# A helical minibinder against an alphaproteobacterial thioesterase domain

## The starting design

The starting design was a helical minibinder of 94 residues, rich in acidic side chains. Its target was a thioesterase domain-containing protein from Alphaproteobacteria, possibly represented here by a single domain. At the outset, the model could not settle on where the binder sat on this target. All structures and effects described here are predictions from a structural model, plausible but never checked by experiment.

Target sequence: MQNDHDTAFAAAYPFQSLLGFRKTLFEKGRARFELEIRDAHLNLVGIPHGGVYSSMLDSALGAAGCFGGGDRILPAVTLTLNTSFLGQPKGTRLIAEGRVVGGGRRIYFSEGDIRDDLGNLLVRASGTFRLLG

Starting binder sequence: DDDDNDDLFLELLRQFRKLADPSTLRVVLREVEKDKDQEDVYAMAAFMGQDPAMRDEVREVLNDEDLDDEEKVERLLELMEEWLDEEEERERNQ

Folding the sequences together gives this model.
Amino acid sequence: MQNDHDTAFAAAYPFQSLLGFRKTLFEKGRARFELEIRDAHLNLVGIPHGGVYSSMLDSALGAAGCFGGGDRILPAVTLTLNTSFLGQPKGTRLIAEGRVVGGGRRIYFSEGDIRDDLGNLLVRASGTFRLLG
Amino acid sequence: DDDDNDDLFLELLRQFRKLADPSTLRVVLREVEKDKDQEDVYAMAAFMGQDPAMRDEVREVLNDEDLDDEEKVERLLELMEEWLDEEEERERNQ
């Protein structure tokens, strides 16, 4: 457990690694994750599974409020996540961005979206999160 | 073209906030009620006050100079609970 905890602070957490998306921006109030679309991500009709989009947005919206300075990630849990699936990708890469839009001491609210690498809007989301500790 | 996309996004966002499940928002309210932290209560009230149905009541409480912060916290918790009760009633009637 101690080794897993140290690994989580220094590297991508296991679910992020399983799906293959990378954090490409992490700062106070904002986070971005990117994913190269692979066959393993696709549903029966050949587009990314809704769960892939939701996972990226949960990570981006949640991480937006988790910045602890430098590489530190403040632990948080998702309380609510609401998504709208608006389009299909025409590019090869998904870009999820999250931003904090309000909050108090432990509760924060984030909004975000996913676009493909051509700029097409694919998904919108909002969510509520609670910092632990 | 970009303005049209932004307008559609804002409208969809409003619809999702309005259509958000009151029972999941009650989970957030229960988390806030555990210690009634002023910053958390004000933040939740501001979030819910984006809904026009609640906006004026939230503003009225926050701007009431006769209430101290503890009184504002208790009043906002009551408003949020009343609003969620009303939304759950509306969902049952649909």

Each mutant was made from the best design so far, called the parent sequence, and compared with it. All substitutions were in the binder.

## Helices 1 and 3

The predicted affinity of the A43E mutant, set against the parent sequence, came out behind. The substitution replaced a methyl group in helix 3 with a longer, negatively charged side chain. Neither design could be placed reliably on the target, so there were no contacts to explain the loss. A43 was kept.

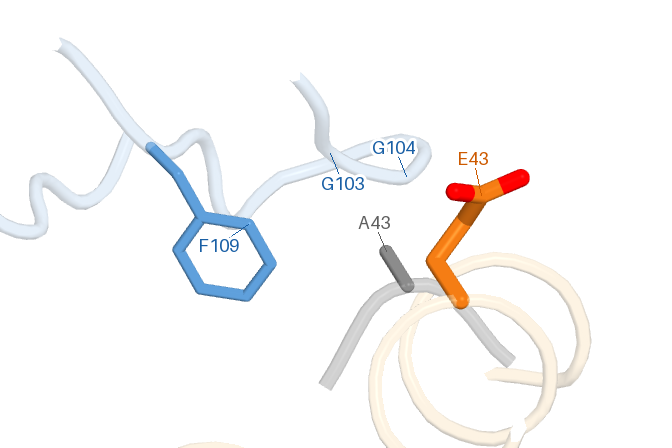
A43E near target G103, G104 and F109, with the old side chain in gray, the new one in orange and target residues in blue. The close-ups each come from a single predicted structure, whose polar contacts are dashed; only those that persist from model to model count as bonds in the text.

The double mutant F9V/A43R was predicted to be affinity-lowering. It combined a smaller hydrophobic residue in helix 1 with a long, positive one at position 43, and its placement remained uncertain. Both charges had now fared poorly at 43, which might reflect a dislike of bulk there, although F9V could have contributed. Neither substitution was kept.

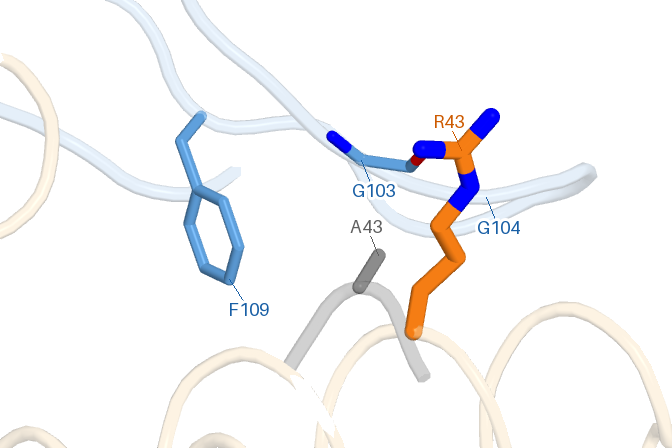
A43R with target G103, G104 and F109.

Modeling suggested that, upon L12K, the binder gained affinity for the target. The binder now had a definable position, although the new lysine in helix 1 made no consistent contact of its own. Trading a leucine for a positive charge on such an acidic binder may have changed which orientation was preferred, but the contacts did not show how. This mutant became the parent sequence.

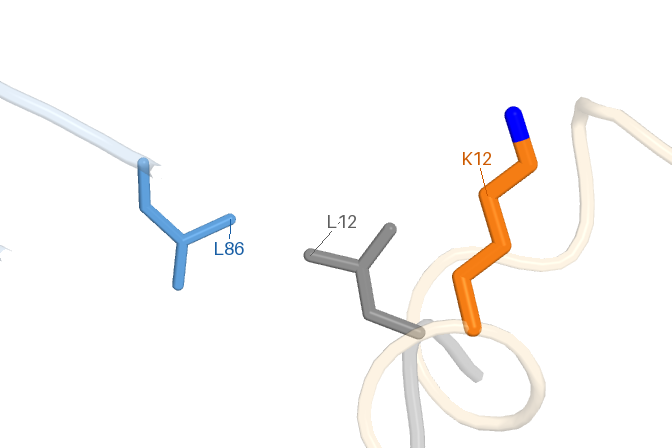
L12K with target L86.

The computed affinity of Q15S/F16L came out even with that of the parent sequence. Both helix 1 side chains became smaller, and neither engaged the target steadily before or after. With no contact to lose or gain, the tie was unsurprising, and the parent sequence stood.

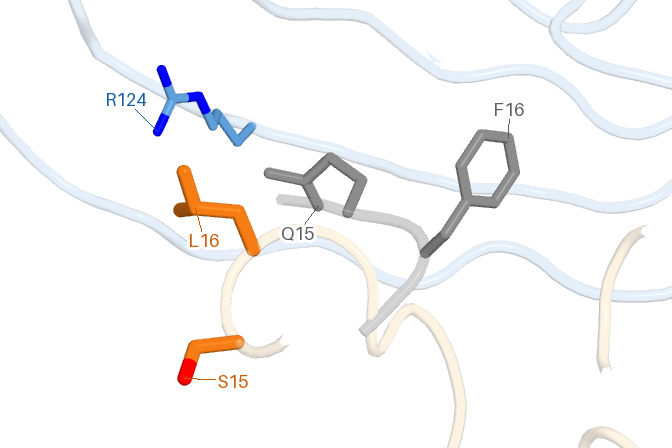
Q15S and F16L with target R124, the old binder laid onto the new pose.

## Helix 2 and the target's G104–R106 loop

Mutant L13Q/V27L was scored as affinity-preserving in the prediction. Binder L13, in helix 1, had only grazed target R124, and glutamine gave up that contact. In helix 2, leucine rested against target T80 as valine had, and binder E31 came into contact with target R130. These small changes brought no net benefit and were not carried forward.

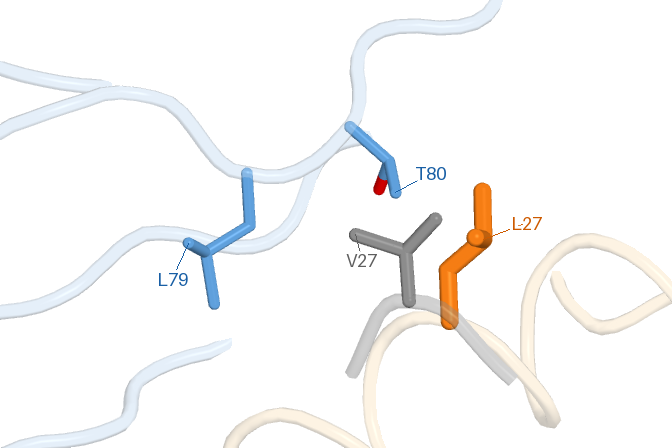
V27L with target L79 and T80.

With E39S/D40L, modeling suggested that the binder lost a great deal of affinity. In the parent sequence, both acidic residues of helix 3 had gripped a target loop. Binder E39 lay against target G104 and R105 and hydrogen-bonded to the R105 backbone. Binder D40 hydrogen-bonded to the backbone of target R105, R106 and I107, and also pressed against the last two. The mutant could no longer be placed with confidence.

A carboxylate is well suited to accepting hydrogen bonds from consecutive backbone NH groups, and a leucine side chain can accept none. Losing the D40 network was therefore a likely cause, though the two substitutions were not tested apart. Both acidic residues were kept.

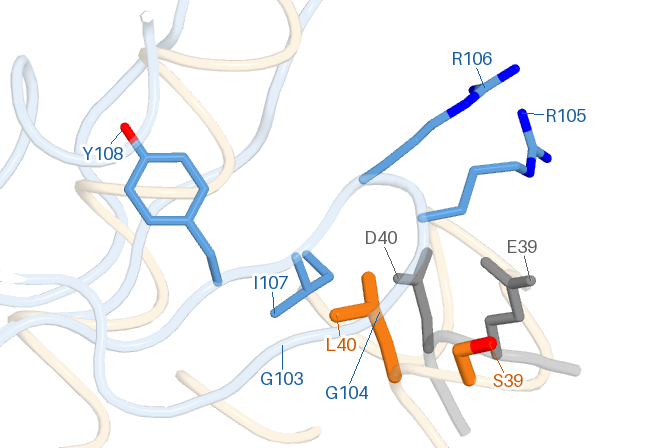
E39S and D40L with target G103 through Y108, the mutant laid onto the earlier design's pose.

The modeled affinity of T24Q came out ahead of the parent sequence. Threonine in helix 2 had rested on target T80. Glutamine kept that contact and added a hydrogen bond to target N82, plausibly because its longer side chain could carry an amide to the asparagine. The binder also shifted, bringing its D40 against target R105, so the benefit may have been partly indirect. T24Q entered the parent sequence.

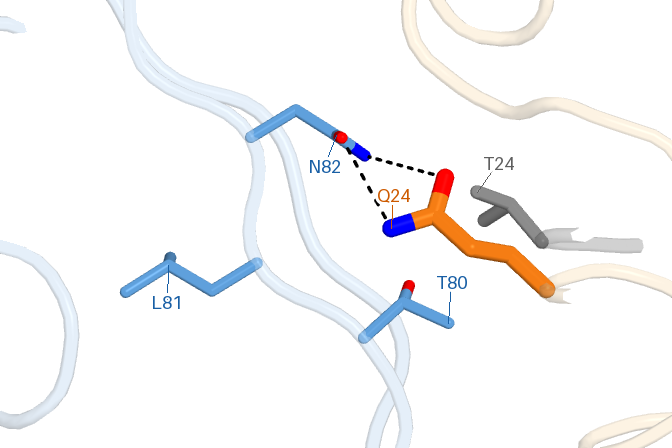
T24Q with target T80, L81 and N82.

## The strand face and the binder's periphery

Mutant A43G was predicted to be affinity-preserving. The alanine methyl group had sat against target G103, whereas glycine only brushed target G103, G104 and F109. Binder F16 meanwhile picked up a contact with target E111, which may have offset the looser fit. Alanine stayed in the parent sequence.

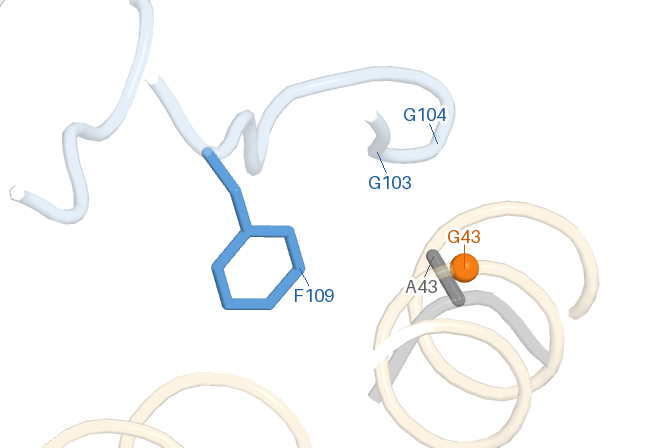
A43G with target G103, G104 and F109.

Upon L19Q/D64N, the binder retained its modeled affinity for the target. Binder L19, at the end of helix 1, had leaned on target S126, and glutamine found no lasting partner. Position 64, in a binder loop, had no regular contact in either form. The S126 contact thus seemed dispensable in this setting, and neither substitution was adopted.

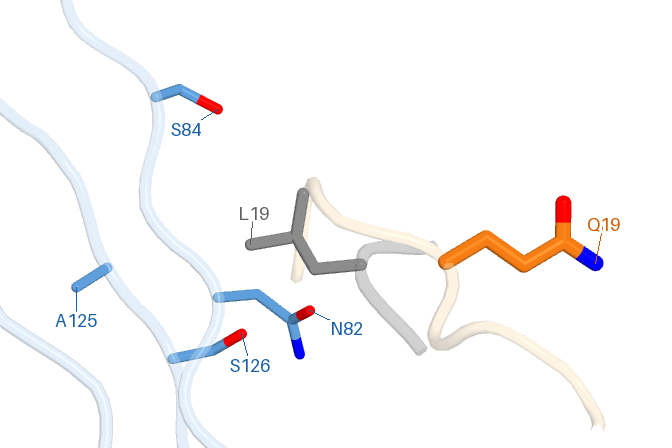
L19Q with target N82, S84, A125 and S126.

For R90A, predicted affinity came out level with the parent sequence. The position lay in helix 5, away from the target, and neither arginine nor alanine took part in the interface. R90 was left in place.

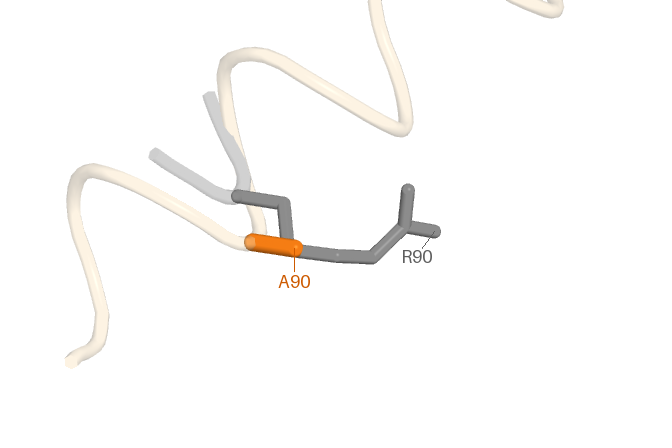
R90A, with no target residue close enough to be drawn.

The prediction classed Q24M/E31D, a pair in helix 2, as affinity-lowering. Methionine still rested on target T80 but lacked the amide that had hydrogen-bonded to target N82. The shorter aspartate at 31 kept both the contact with target L79 and the salt bridge to target R130, and lay against that arginine as well. Binder D40 lost its packing contact with target R105.

The features that had arrived with T24Q were therefore the ones that disappeared. That made Q24M the likelier cause, although the pair did not isolate it. The parent sequence was unchanged.

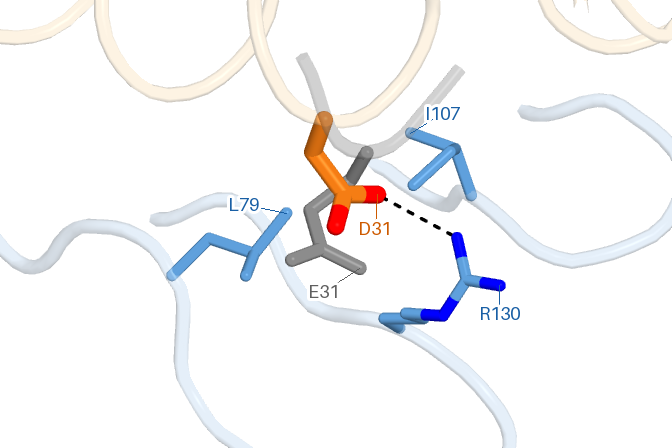
E31D with target L79, I107 and R130.

## Helix 1 and its neighbors across the sheet

Modeling suggested that the binder held its affinity upon F9V/F16M. Binder F9 had only skimmed target V101, while F16 lay against target F109 and S126. Neither replacement made a persistent contact, and the binder shifted position. The tie hinted that these aromatic rings contributed little overall, or that the shift made up for them. The mutant was set aside.

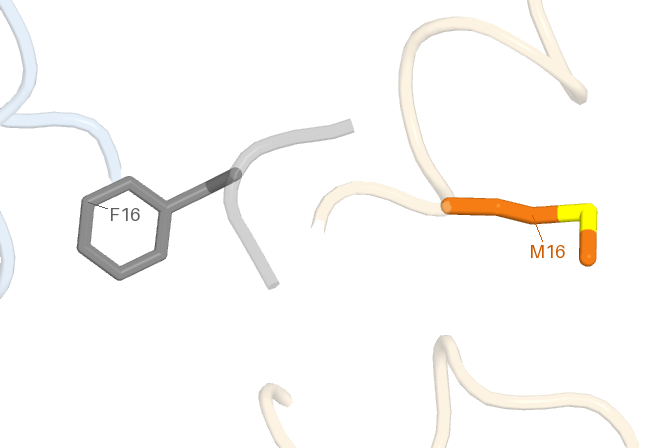
F16M, with the old binder laid onto the new pose and no target residue close enough to be drawn.

The predicted affinity of F16V/D35S came out far ahead of the parent sequence. Valine at 16 kept the contact with target S126 but no longer reached target F109. Serine at 35, in helix 2, gave up the salt bridges that aspartate had made with target R106 and R130. The new contacts appeared elsewhere in helix 1: binder K12 settled against target V101, and binder L13 against target V101 and F109.

One reading was that a compact residue at 16 let the helix seat more closely on this hydrophobic patch, which the longer leucine and methionine had not achieved in earlier pairs. Releasing the D35 salt bridges could also have allowed the adjustment, so neither substitution could be credited alone. Both entered the parent sequence.

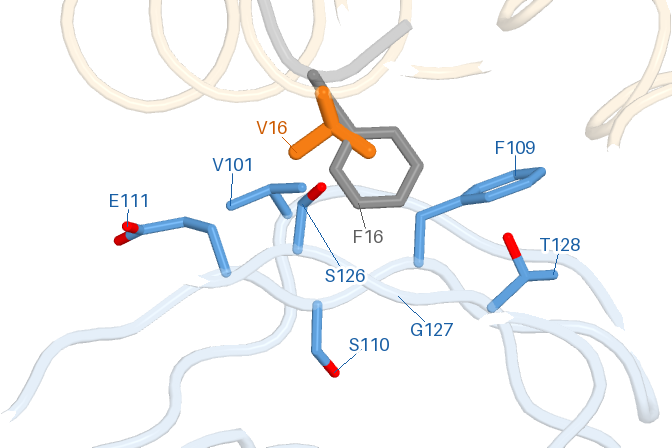
F16V with target V101, F109, E111, S126 and T128 among the surrounding residues.

Mutant A43G, made from this new parent sequence, was predicted to be strongly affinity-lowering. Glycine again replaced a firm contact at target G103 with glancing ones at G103 and G104. This time the binder shifted, and its K12 lost both the contact with target V101 and a salt bridge to target E111. K12 also moved away from the like charge of target R99, evidently too small a relief to compensate.

Since the same substitution had been neutral earlier, the methyl group probably mattered most once helix 1 was closely seated and depended on the position of helix 3. A43 was retained.

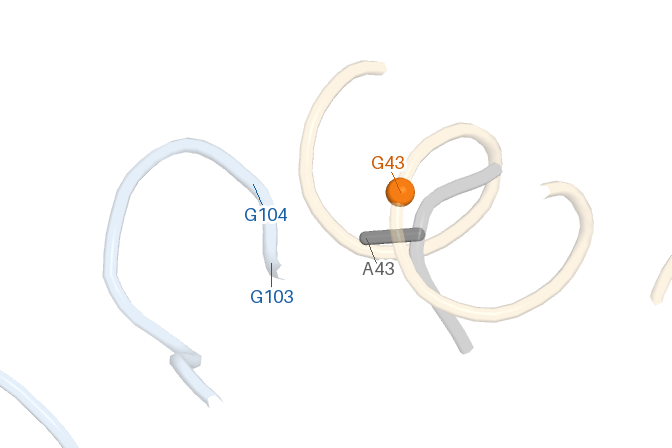
A43G with target G103 and G104.

Upon L19Q/A20M, the model indicated a gain in affinity. Binder residue 19 kept a backbone hydrogen bond with target N82, and the glutamine also lay against that residue. In the following binder loop, A20 had scarcely reached target N82, whereas the long, flexible methionine rested on target T128.

L19Q had brought no gain when paired with D64N, which might point to A20M. That parent sequence had been different, however, and both positions gained contacts here, so the credit remained with the pair. Both substitutions were carried forward.

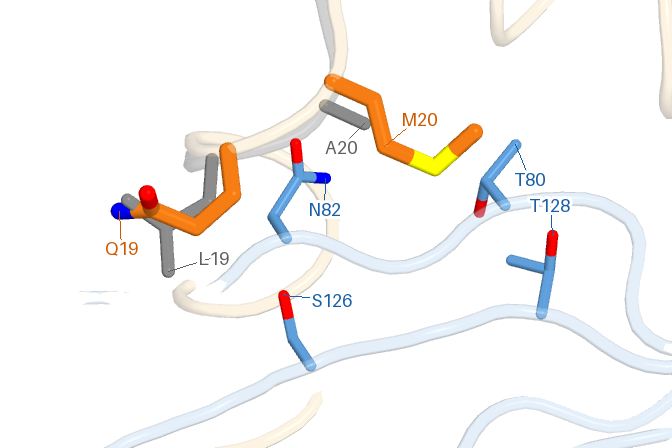
L19Q and A20M with target T80, N82, S126 and T128.

## The flanks of the interface

The computed affinity of V27I/E39K came out even with the parent sequence. Isoleucine at 27, like valine, made only light contact with target L79. Lysine at 39 lay against target G104 and R105 as glutamate had, despite the reversed charge. Position 39 therefore seemed to contribute more through side-chain length than charge, which strengthened the suspicion that D40L had driven the large loss in E39S/D40L. The parent sequence stood.

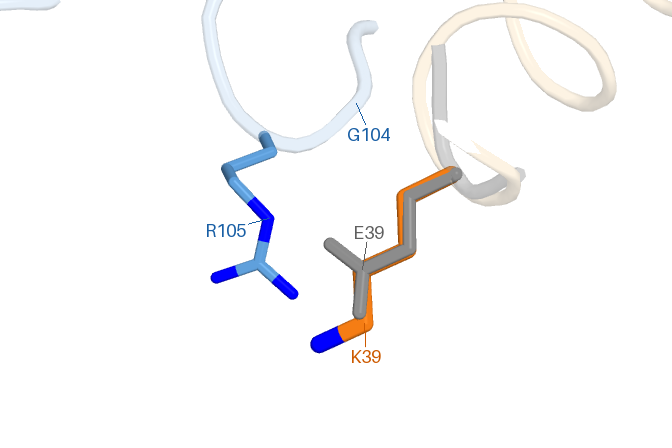
E39K with target G104 and R105.

Mutant F47L was likewise described by the model as affinity-preserving. Leucine in helix 3 covered target F109 as phenylalanine had. Binder A43 gained a contact with target F109, while binder L13 lost its contact with target V101. A hydrophobic side chain appeared to suffice at 47 without being aromatic, but F47 was kept.

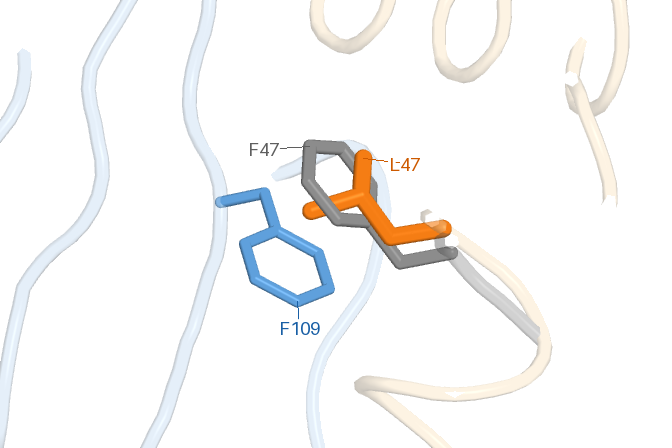
F47L with target F109.

Modeling suggested that, upon F9V alone, the binder retained its affinity. Phenylalanine had only grazed target V100 and V101, and valine sat more firmly against V101. The added contact made no discernible difference, suggesting a tolerant position at the edge of the interface. The substitution was not adopted.

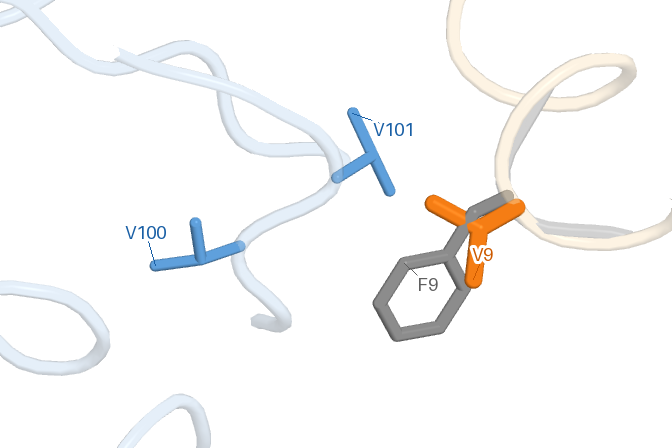
F9V with target V100 and V101.

## The assembled interface

The best design overall carried L12K, F16V, L19Q, A20M, T24Q and D35S. It was predicted to bind far better than the starting design, and its interface was modeled with confidence.

Final binder sequence: DDDDNDDLFLEKLRQVRKQMDPSQLRVVLREVEKSKDQEDVYAMAAFMGQDPAMRDEVREVLNDEDLDDEEKVERLLELMEEWLDEEEERERNQ

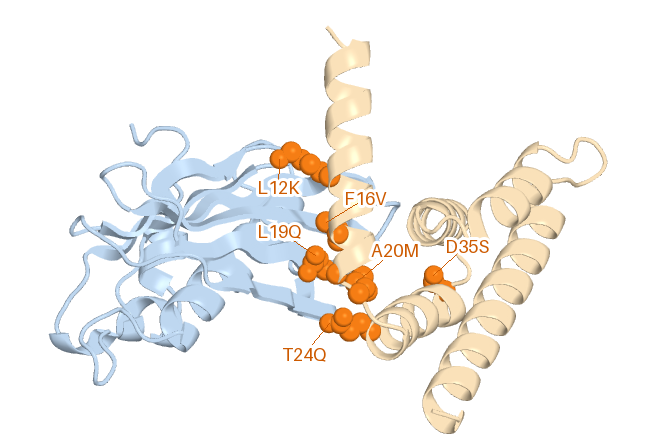
The final complex, with the target in pale blue, the binder in pale orange and the side chains that differ from the start as orange spheres.

## What the target asks of a binder

The predictions favored a binder that laid helices across the target's strands and anchored itself on the adjoining arginine-bearing loop. The apparent anchor was binder D40, whose carboxylate hydrogen-bonded to the backbone of target R105, R106 and I107. Binder D37 added a salt bridge to target R105, and position 39 accepted a long side chain of either charge.

On the strands, the predictions favored hydrophobic cover for target V101 and F109, supplied by binder L13 and by phenylalanine or leucine at 47. Binder K12 lay on target V101 and paired with target E111, while the compact V16 met target S126. Alanine at 43 suited the close approach to target G103. Further across the sheet, binder Q19 and Q24 engaged target N82, with Q24 also resting on T80. Binder M20 and V28 covered target T128, V28 and E31 lay against target L79, and E31 paired with target R130.

The predictions argued against removing both acidic residues at 39 and 40, against large charged residues at 43, and against glycine there once helix 1 was seated. Losing the amide at 24 was probably also harmful. Not every salt bridge was worth keeping, since those of binder D35 were given up in a mutant with a large predicted gain. Substitutions at 9, 27, 64 and 90 offered no predicted benefit in the combinations tried.